The target is a bacterial bifunctional deaminase-reductase C-terminal domain-containing protein from Fistulifera solaris.

Target sequence: MKGSVFIAVTVDGYIASRDGGVDFLDDFQDDEESGSAFTDFMASIDVIVMGRNTFDKVVSFGEEMYPYGKTPLVVWTRTPDAVKVPDYCKDVVSCSSKPLTALMDDLKAQGRTHVYVDGGTTVQSFLRTGMVQELIVTRVPVLLGEGISLFGKLDHAVKLKHVKTKTFPSGMITTHYQLVAPASNN

Starting binder sequence: MSEQEREDERRMAEIMERILENMRAGDEASKAENIELAKEKFRILKRMGDPKRIKALFFFVFHFLIPFL

Modelled complex:
């Protein structure tokens, strides 16, 4: 079972706001290939796992902007009964408070092969337990100078193996990494 | 280029500039406005019949903006 993170950050790892960012946003708007990258990634996965806060934000954009089609989605939360699932996605959305290992065993038993993990806290939990094998990071060509770190604090460094890099006319750069399992210690 | 097309392009540029300002502000009102601004841009692009820019908007919203809402 393959776990993947697909995410965008500024060059310095933060979120951007300022006058110069207007120009980069115009190029971002016209970058057809970055939109195709999202479409290709979504076609490669067969299940989504995300936290409740992330799910609430996604559905706040309404039915017409719901981006995941019929892909099964699990809201991973301590309070599954509190999740409000809109009618338009209720057939593909489920909620779980199971420990992550048990959740992943369930997904494997359902025949899932490739999970998309989203949401900072959920991604951190997957990283901590060795459930992420692939990291796809898009660098947006902006220096923010301050902000919130996307991955937060990790218990230890995680080594990455470079797989490939793609550049876009907008100046965005997407890099694919595999996570390297830590060497055995005696 | 029609007057409507010029107004649509101007409005979408204003929307993106405002979204950036709101992301930096980071308060709850700014976050709520960004949801509505992105929805407005989607409605403009849908009326224009521009699927390429709709895909780019979805990438922006769901892979760049969401972590900061």
């Amino acid at each position: 079972m393959k776990g993947s993170v697909f995410i965008a950050v500024t060059v310095d790892g933060y979120i951007a706001s300022r006058d110069g960012g207007v120009d980069f946003l115009d190029d971002f708007q016209d970058d057809e290939e970055s939109g195709s990258a999202f479409t290709d990634f979504m076609a490669s996965i067969d299940v989504i796992v995300m936290g409740r806060n992330t799910f609430d934000k996604v559905v706040s954009f309404g039915e017409e902007m719901y981006p995941y089609g019929k892909t099964p989605l699990v809201v991973w939360t301590r309070t599954p009964d509190a999740v409000k699932v809109p009618d338009y996605c209720k057939d593909v959305v489920s909620c779980s408070s199971k420990p992550l290992t048990a959740l992943m065993d369930d997904l494997k038993a359902q025949g899932r092969t490739h999970v998309y993990v989203d949401g900072g806290t959920t991604v951190q939990s997957f990283l901590r337990t060795g459930m992420v094998q692939e990291l796809i990071v898009t660098r947006v060509p902006v220096l923010l100078g301050e902000g919130i770190s996307l991955f937060g604090k990790l218990d230890h460094a995680v080594k990455l193996k470079h797989v490939k890099t793609k550049t876009f006319p907008s100046g965005m750069i997407t890099t694919h990494y595999q996570l390297v399992a830590p060497a055995s210690n005696n | 280029m029609s007057e409507q097309e010029r107004e649509d392009e101007r409005r979408m540029a204003e929307i993106m500039e405002r979204i950036l300002e709101n992301m930096r502000a980071g308060d709850e009102a700014s976050k709520a406005e960004n949801i509505e601004l992105a929805k407005e841009k989607f409605r403009i692009l849908k009326r224009m019949g521009d699927p390429k820019r709709i895909k780019a908007l979805f990438f922006f919203v769901f892979h760049f903006l969401i972590p900061f809402l």

All structures and effects on binding described here are computed by a prediction model, not measured in a laboratory.

## Candidate 1: M12K + F68E

In the starting binder, our first baseline, Met12 in helix 1 has no consistent target contact, and Phe68 in helix 3 grazes target Ile15. Predicted affinity is much lower, and the model cannot place the binder reliably. Both substitutions put charge on a hydrophobic position, which may disturb the fold or the interface.

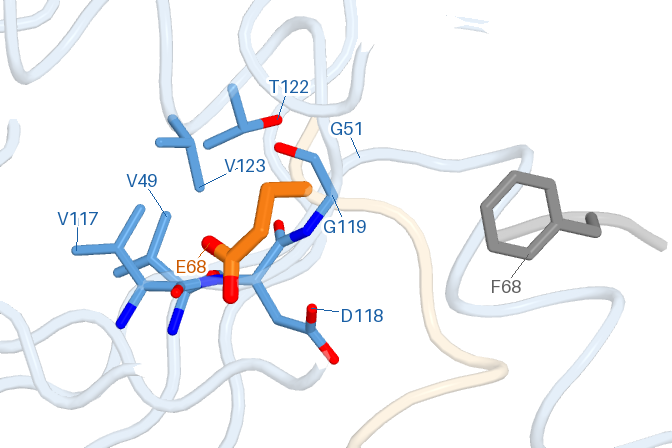
F68E, overlaid on the baseline pose near target Val49, Asp118 and Thr122, with the old side chain gray, the new one orange and target residues blue. Here and below, any dashes link polar atoms that lie close in one sampled model; the description keeps to bonds found in a majority of the models.

## Candidate 2: I35T + F60L

Binder Ile35, in helix 2, rests against target Ser60 and Phe61, while binder Phe60, in helix 3, meets target Leu25 and Phe28. The pair is computed to be strongly unfavorable, leaving no dependable pose. Both replacements are smaller, so lost hydrophobic surface is a plausible cause.

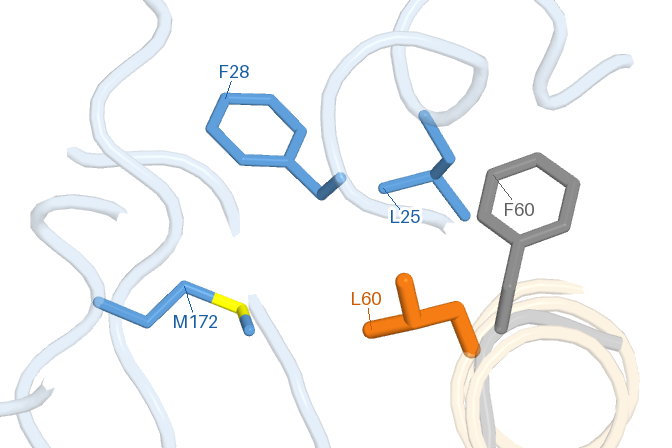
F60L with target Leu25, Phe28 and Met172.

## Candidate 3: K46A + F68Q

Binder Lys46 forms a salt bridge with target Glu64, and Phe68 brushes target Ile15. Predicted affinity is far lower, with the binding mode unresolved. Alanine cannot form the bridge, but removing the ring at 68, as in candidate 1, may also be responsible.

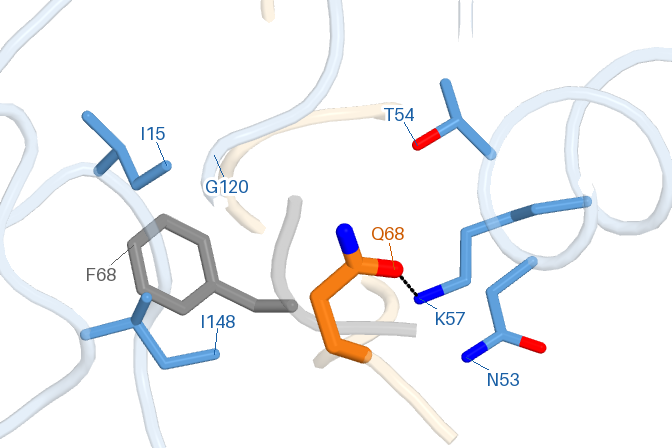
F68Q with target Ile15, Asn53 and Lys57.

## Candidate 4: K52N + P67R

In helix 3, binder Lys52 pairs with target Glu32, while Pro67 has no regular partner. These substitutions are computed to be very unfavorable, and no reliable complex emerges. Losing the charge pair could matter, as could inserting a long, charged arginine into a hydrophobic stretch.

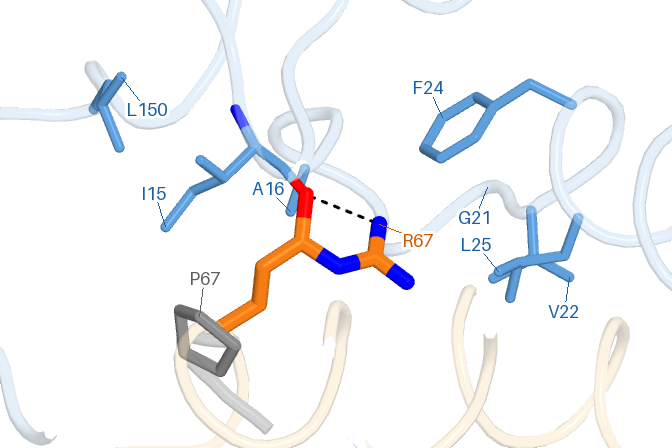
P67R with target Ile15, Val22 and Phe24.

## Candidate 5: R53I + V61I

Binder Arg53 only skims target Asp30, and binder Val61 lies against target Phe61. Predicted affinity is much lower, and the placement becomes uncertain. Isoleucine gives up a positive charge near an acidic loop and adds bulk at 61, but the contacts do not settle the cause.

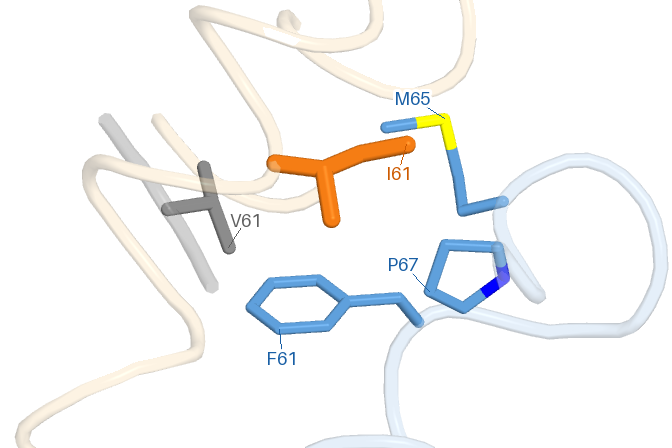
V61I with target Phe61, Met65 and Pro67.

## Candidate 6: F59Y + F64Q

Binder Phe59 nestles among target Phe6, Phe28, Ser34, Phe38, Thr138 and Met172, and binder Phe64 touches target Val140. The combination is computed to be highly unfavorable and yields no trustworthy pose. Burying a hydroxyl or amide without a hydrogen-bond partner is costly, which could apply at either position.

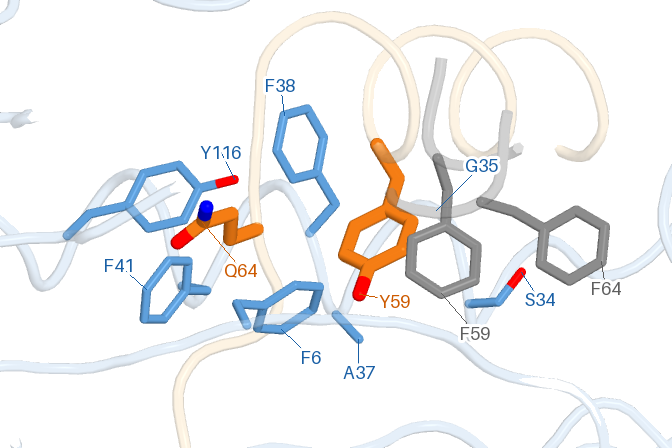
F59Y + F64Q, overlaid on the baseline pose near target Phe6, Phe38 and Tyr116.

## Candidate 7: F62K + F64R

Binder Phe62 contacts target Val58, Phe61, Met65 and Pro67, with binder Phe64 again beside target Val140. Predicted affinity is far lower, and the model finds no convincing arrangement. These nonpolar surfaces probably offer too little to repay stripping water from two charges.

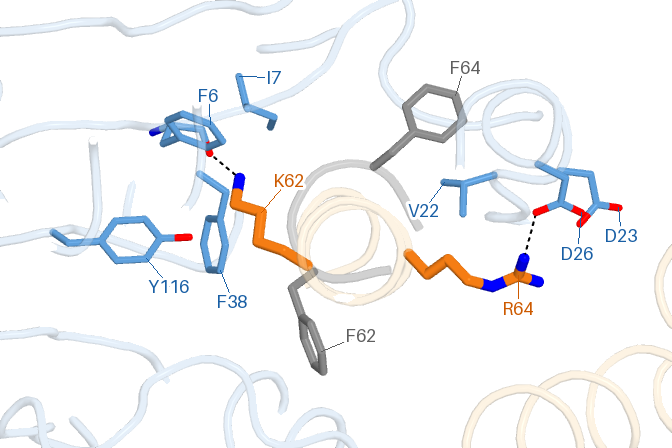
F62K + F64R with target Phe6, Asp23, Asp26 and Phe38.

## Candidate 8: F62W + H63N

Next to Phe62 and its hydrophobic patch, binder His63 touches target Phe6 and Phe38 and hydrogen-bonds to the Phe6 backbone. Predicted affinity is higher, and both substitutions enter the baseline.

Trp62 keeps target Val58, Met65 and Pro67, trades Phe61 for Phe38, and hydrogen-bonds to target Tyr68. Asn63 bonds to the backbone of target Ala8. Elsewhere, binder Arg24 pairs with target Asp23, and Arg43 replaces Lys46 as the partner of target Glu64. The larger ring or the more compact polar group may fit better; this pair cannot separate them.

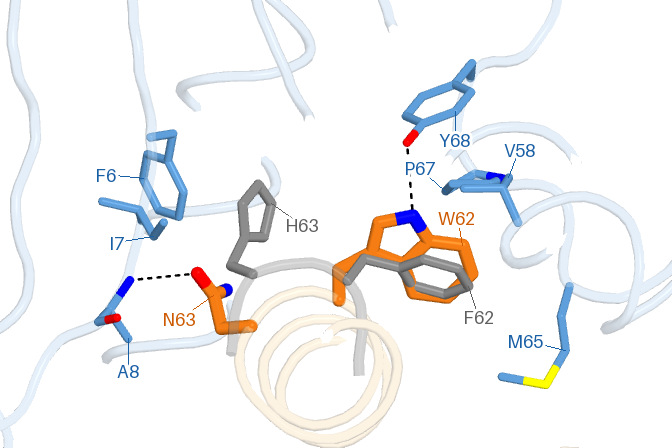
F62W + H63N with target Ala8, Val58, Met65 and Tyr68.

## Candidate 9: K55P + I66L

In helix 3, binder Lys55 lies along target Gly35 and Thr39, and Ile66 meets target Lys57 and Val58. The result is computed to be strongly unfavorable, with no credible pose. Proline can strain a helix and leucine branches differently, but neither can be blamed alone.

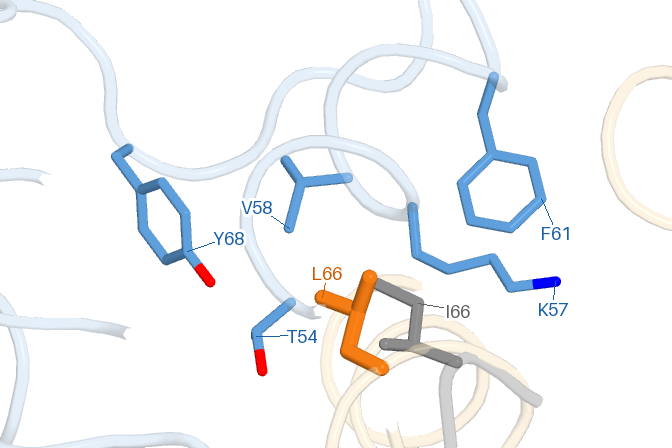
I66L with target Lys57, Val58 and Phe61.

## Candidate 10: K39R + W62F

Binder Lys39, in helix 2, leans on target Phe61 and Met65, and Trp62 holds its hydrogen bond to target Tyr68. Predicted affinity is essentially unchanged, so the baseline stays. Arg39 keeps both contacts and bonds to the target Phe61 backbone. Phe62 covers target Val58, Phe61 and Pro67 without the Tyr68 bond. Unless arginine compensates, tryptophan seems dispensable, pointing toward Asn63 as the source of the earlier gain.

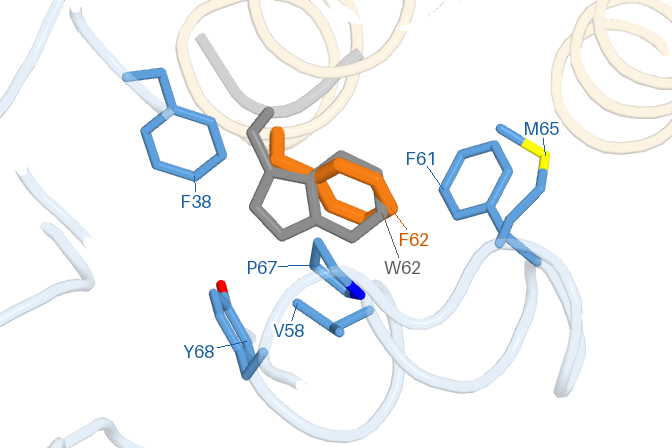
W62F with target Val58, Phe61, Pro67 and Tyr68.

## Candidate 11: K41I + F68Y

Binder Lys41 now forms a salt bridge with target Asp30, and Phe68 sits against target Ala16, Ser17 and Val22. Predicted affinity is much lower. The binder shifts: Ile41 just reaches target Leu25, Tyr68 moves to target Ile148, and helix 1 swaps target Leu25, Asp26 and Gln29 for Phe24. The lost bridge or the added hydroxyl could drive this displacement.

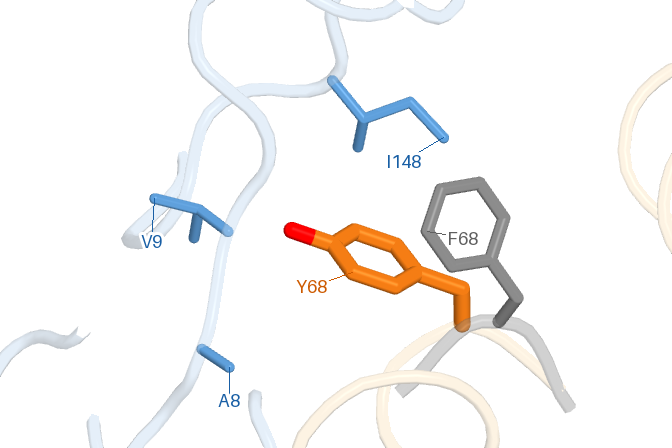
F68Y with target Ala8, Val9 and Ile148, the old binder overlaid on the new pose.

## Candidate 12: W62F + F64I

Binder Trp62 spans target Phe38, Val58, Met65 and Pro67 and bonds to Tyr68, while binder Phe64 contacts target Ala8, Leu25 and Val140. The pair is computed to be favorable and becomes the baseline, retaining Asn63.

Phe62 returns to target Val58, Phe61 and Pro67, and Ile64 touches only target Leu25. Asn63 gives up its bond to target Ala8 and settles against Phe6. Lost contacts do not explain a gain, but a smaller hydrophobic side chain may seat the helix better. Since W62F appeared in a neutral pair, F64I is the likelier contributor.

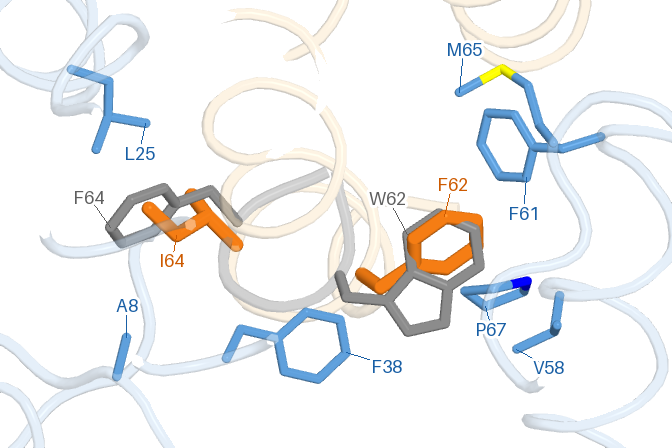
W62F + F64I with target Ala8, Leu25, Val58 and Phe61.

## Candidate 13: K39R + I66L

Binder Lys39 contacts target Phe61 and Met65, and Ile66 contacts target Lys57 and Val58. The pair is computed to be neutral and is not kept. Both replacements retain these partners, and Arg39 adds a salt bridge to target Glu64. That bridge may add little because binder Arg43 already pairs there.

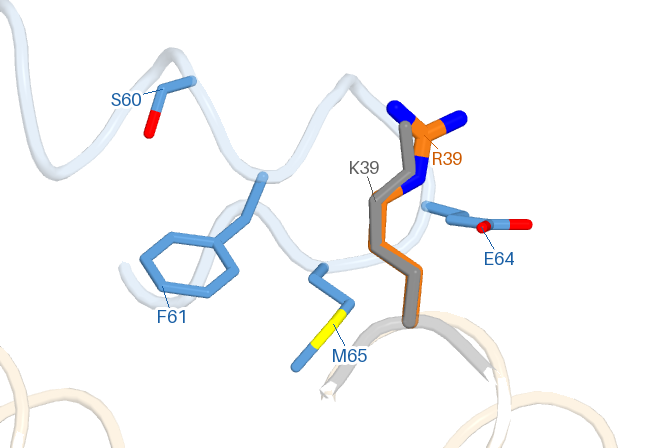
K39R with target Phe61, Glu64 and Met65.

## Candidate 14: K39R + R47S

Here the substitution at binder Lys39, beside target Phe61 and Met65, accompanies one at Arg47, which has no lasting target contact. Predicted affinity holds level, and the baseline stands. Arg39 again bonds to the target Phe61 backbone, while Ser47 stays off the interface. Lysine and arginine appear interchangeable at 39.

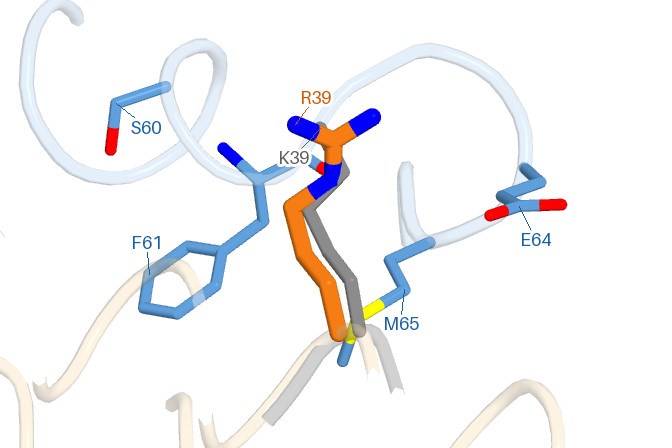
K39R with target Ser60, Phe61 and Met65.

## Candidate 15: P51E + K55P

Binder Pro51, early in helix 3, has no steady partner, and Lys55 touches target Gly35 and Thr39. Predicted affinity is about the same, so neither substitution is adopted. Glu51 stays clear of the target, Pro55 keeps only Gly35, and Asn63 bonds to the target Phe6 backbone. Proline at 55 is therefore not always disruptive; removing Pro51, or the different baseline, may explain the contrast with candidate 9.

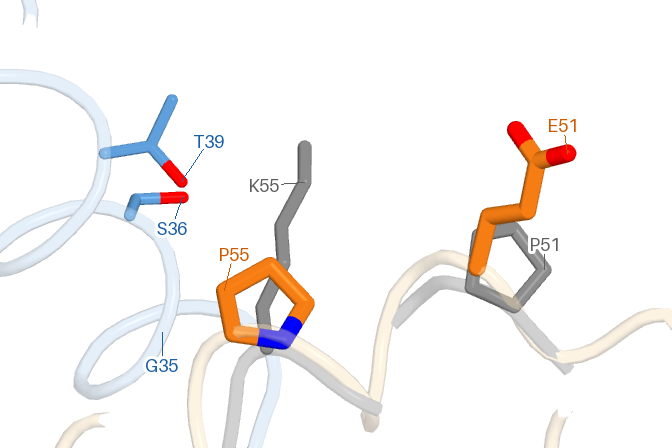
P51E + K55P with target Gly35, Ser36 and Thr39.

## Candidate 16: A25V + F42M

Binder Ala25, in helix 1, is off the interface, whereas Phe42 in helix 2 covers target Glu64 and Met65. This pair is computed to be unfavorable. Val25 makes no steady contact, and Met42 keeps only target Met65. Losing the ring's broad face may be the cost, though valine also suits helices less well than alanine.

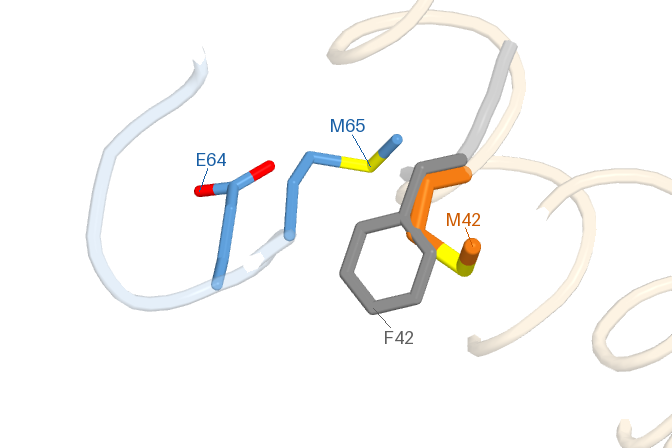
F42M with target Glu64 and Met65.

## Candidate 17: P67A + L69M

Binder Pro67 now touches target Ile15, and the terminal Leu69 contacts target Lys57 and Phe61. Predicted affinity is far lower, and the pose is no longer well defined. Both substitutions add flexibility, perhaps loosening the end of helix 3.

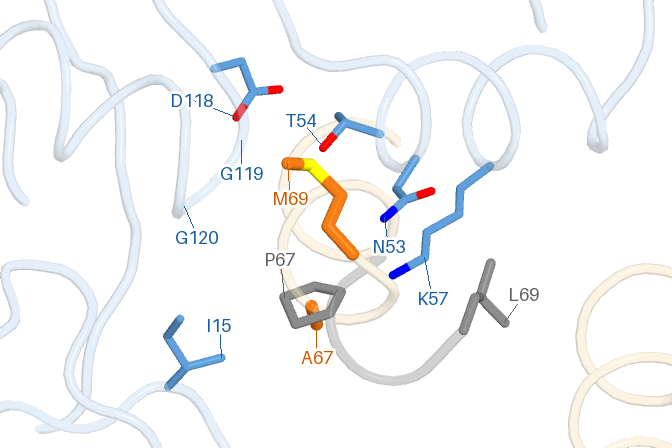
P67A + L69M, overlaid on the baseline pose near target Ile15, Asn53 and Lys57.

## Candidate 18: A56I + I66L

Binder Ala56 sits against target Asp30, and Ile66 against target Lys57 and Val58. The substitutions are computed to be very unfavorable, with no reliable docking. Because this baseline tolerated I66L in candidate 13, suspicion falls on Ile56, which may crowd the acidic loop.

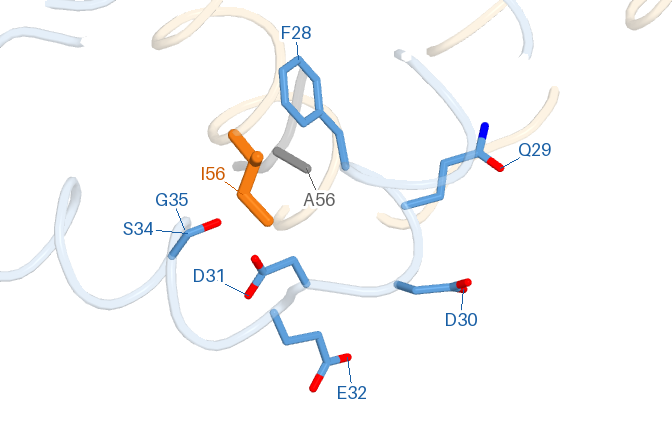
A56I with target Phe28, Asp30 and Glu32.

## What the target wants

The best design is candidate 12, which differs from the start by H63N + F64I. Its predicted affinity is much higher, and its interface is modelled with confidence.

Final binder sequence: MSEQEREDERRMAEIMERILENMRAGDEASKAENIELAKEKFRILKRMGDPKRIKALFFFVFNILIPFL

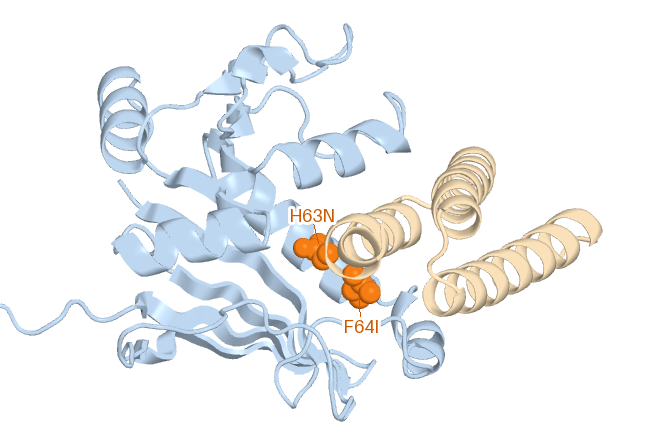
The final complex, with the target pale blue, the binder pale orange and side chains that differ from the start as orange spheres.

The predictions favor a largely hydrophobic helix 3 as the core of the interface. Binder Phe59 occupies the site around target Phe6, Phe38 and Met172, while Phe58 and an aromatic residue at 62 cover the patch from target Val58 to Pro67. Position 63 suits a small polar asparagine, 64 a compact isoleucine, and 66 an aliphatic side chain. Binder Phe60, Pro67, Phe68 and Leu69 are best retained.

Around this core, the model favors binder Ile35 and Phe42 against target Phe61 and Met65 respectively, lysine or arginine at 39, and positive residues at 24, 41 and 43 facing target Asp23, Asp30 and Glu64. Since every substitution was tested in a pair, individual preferences remain inferences. The predictions argue against charged or polar replacements for the phenylalanines of helix 3, bulk at 56, and hydrophobic replacements for the basic residues near target Asp30.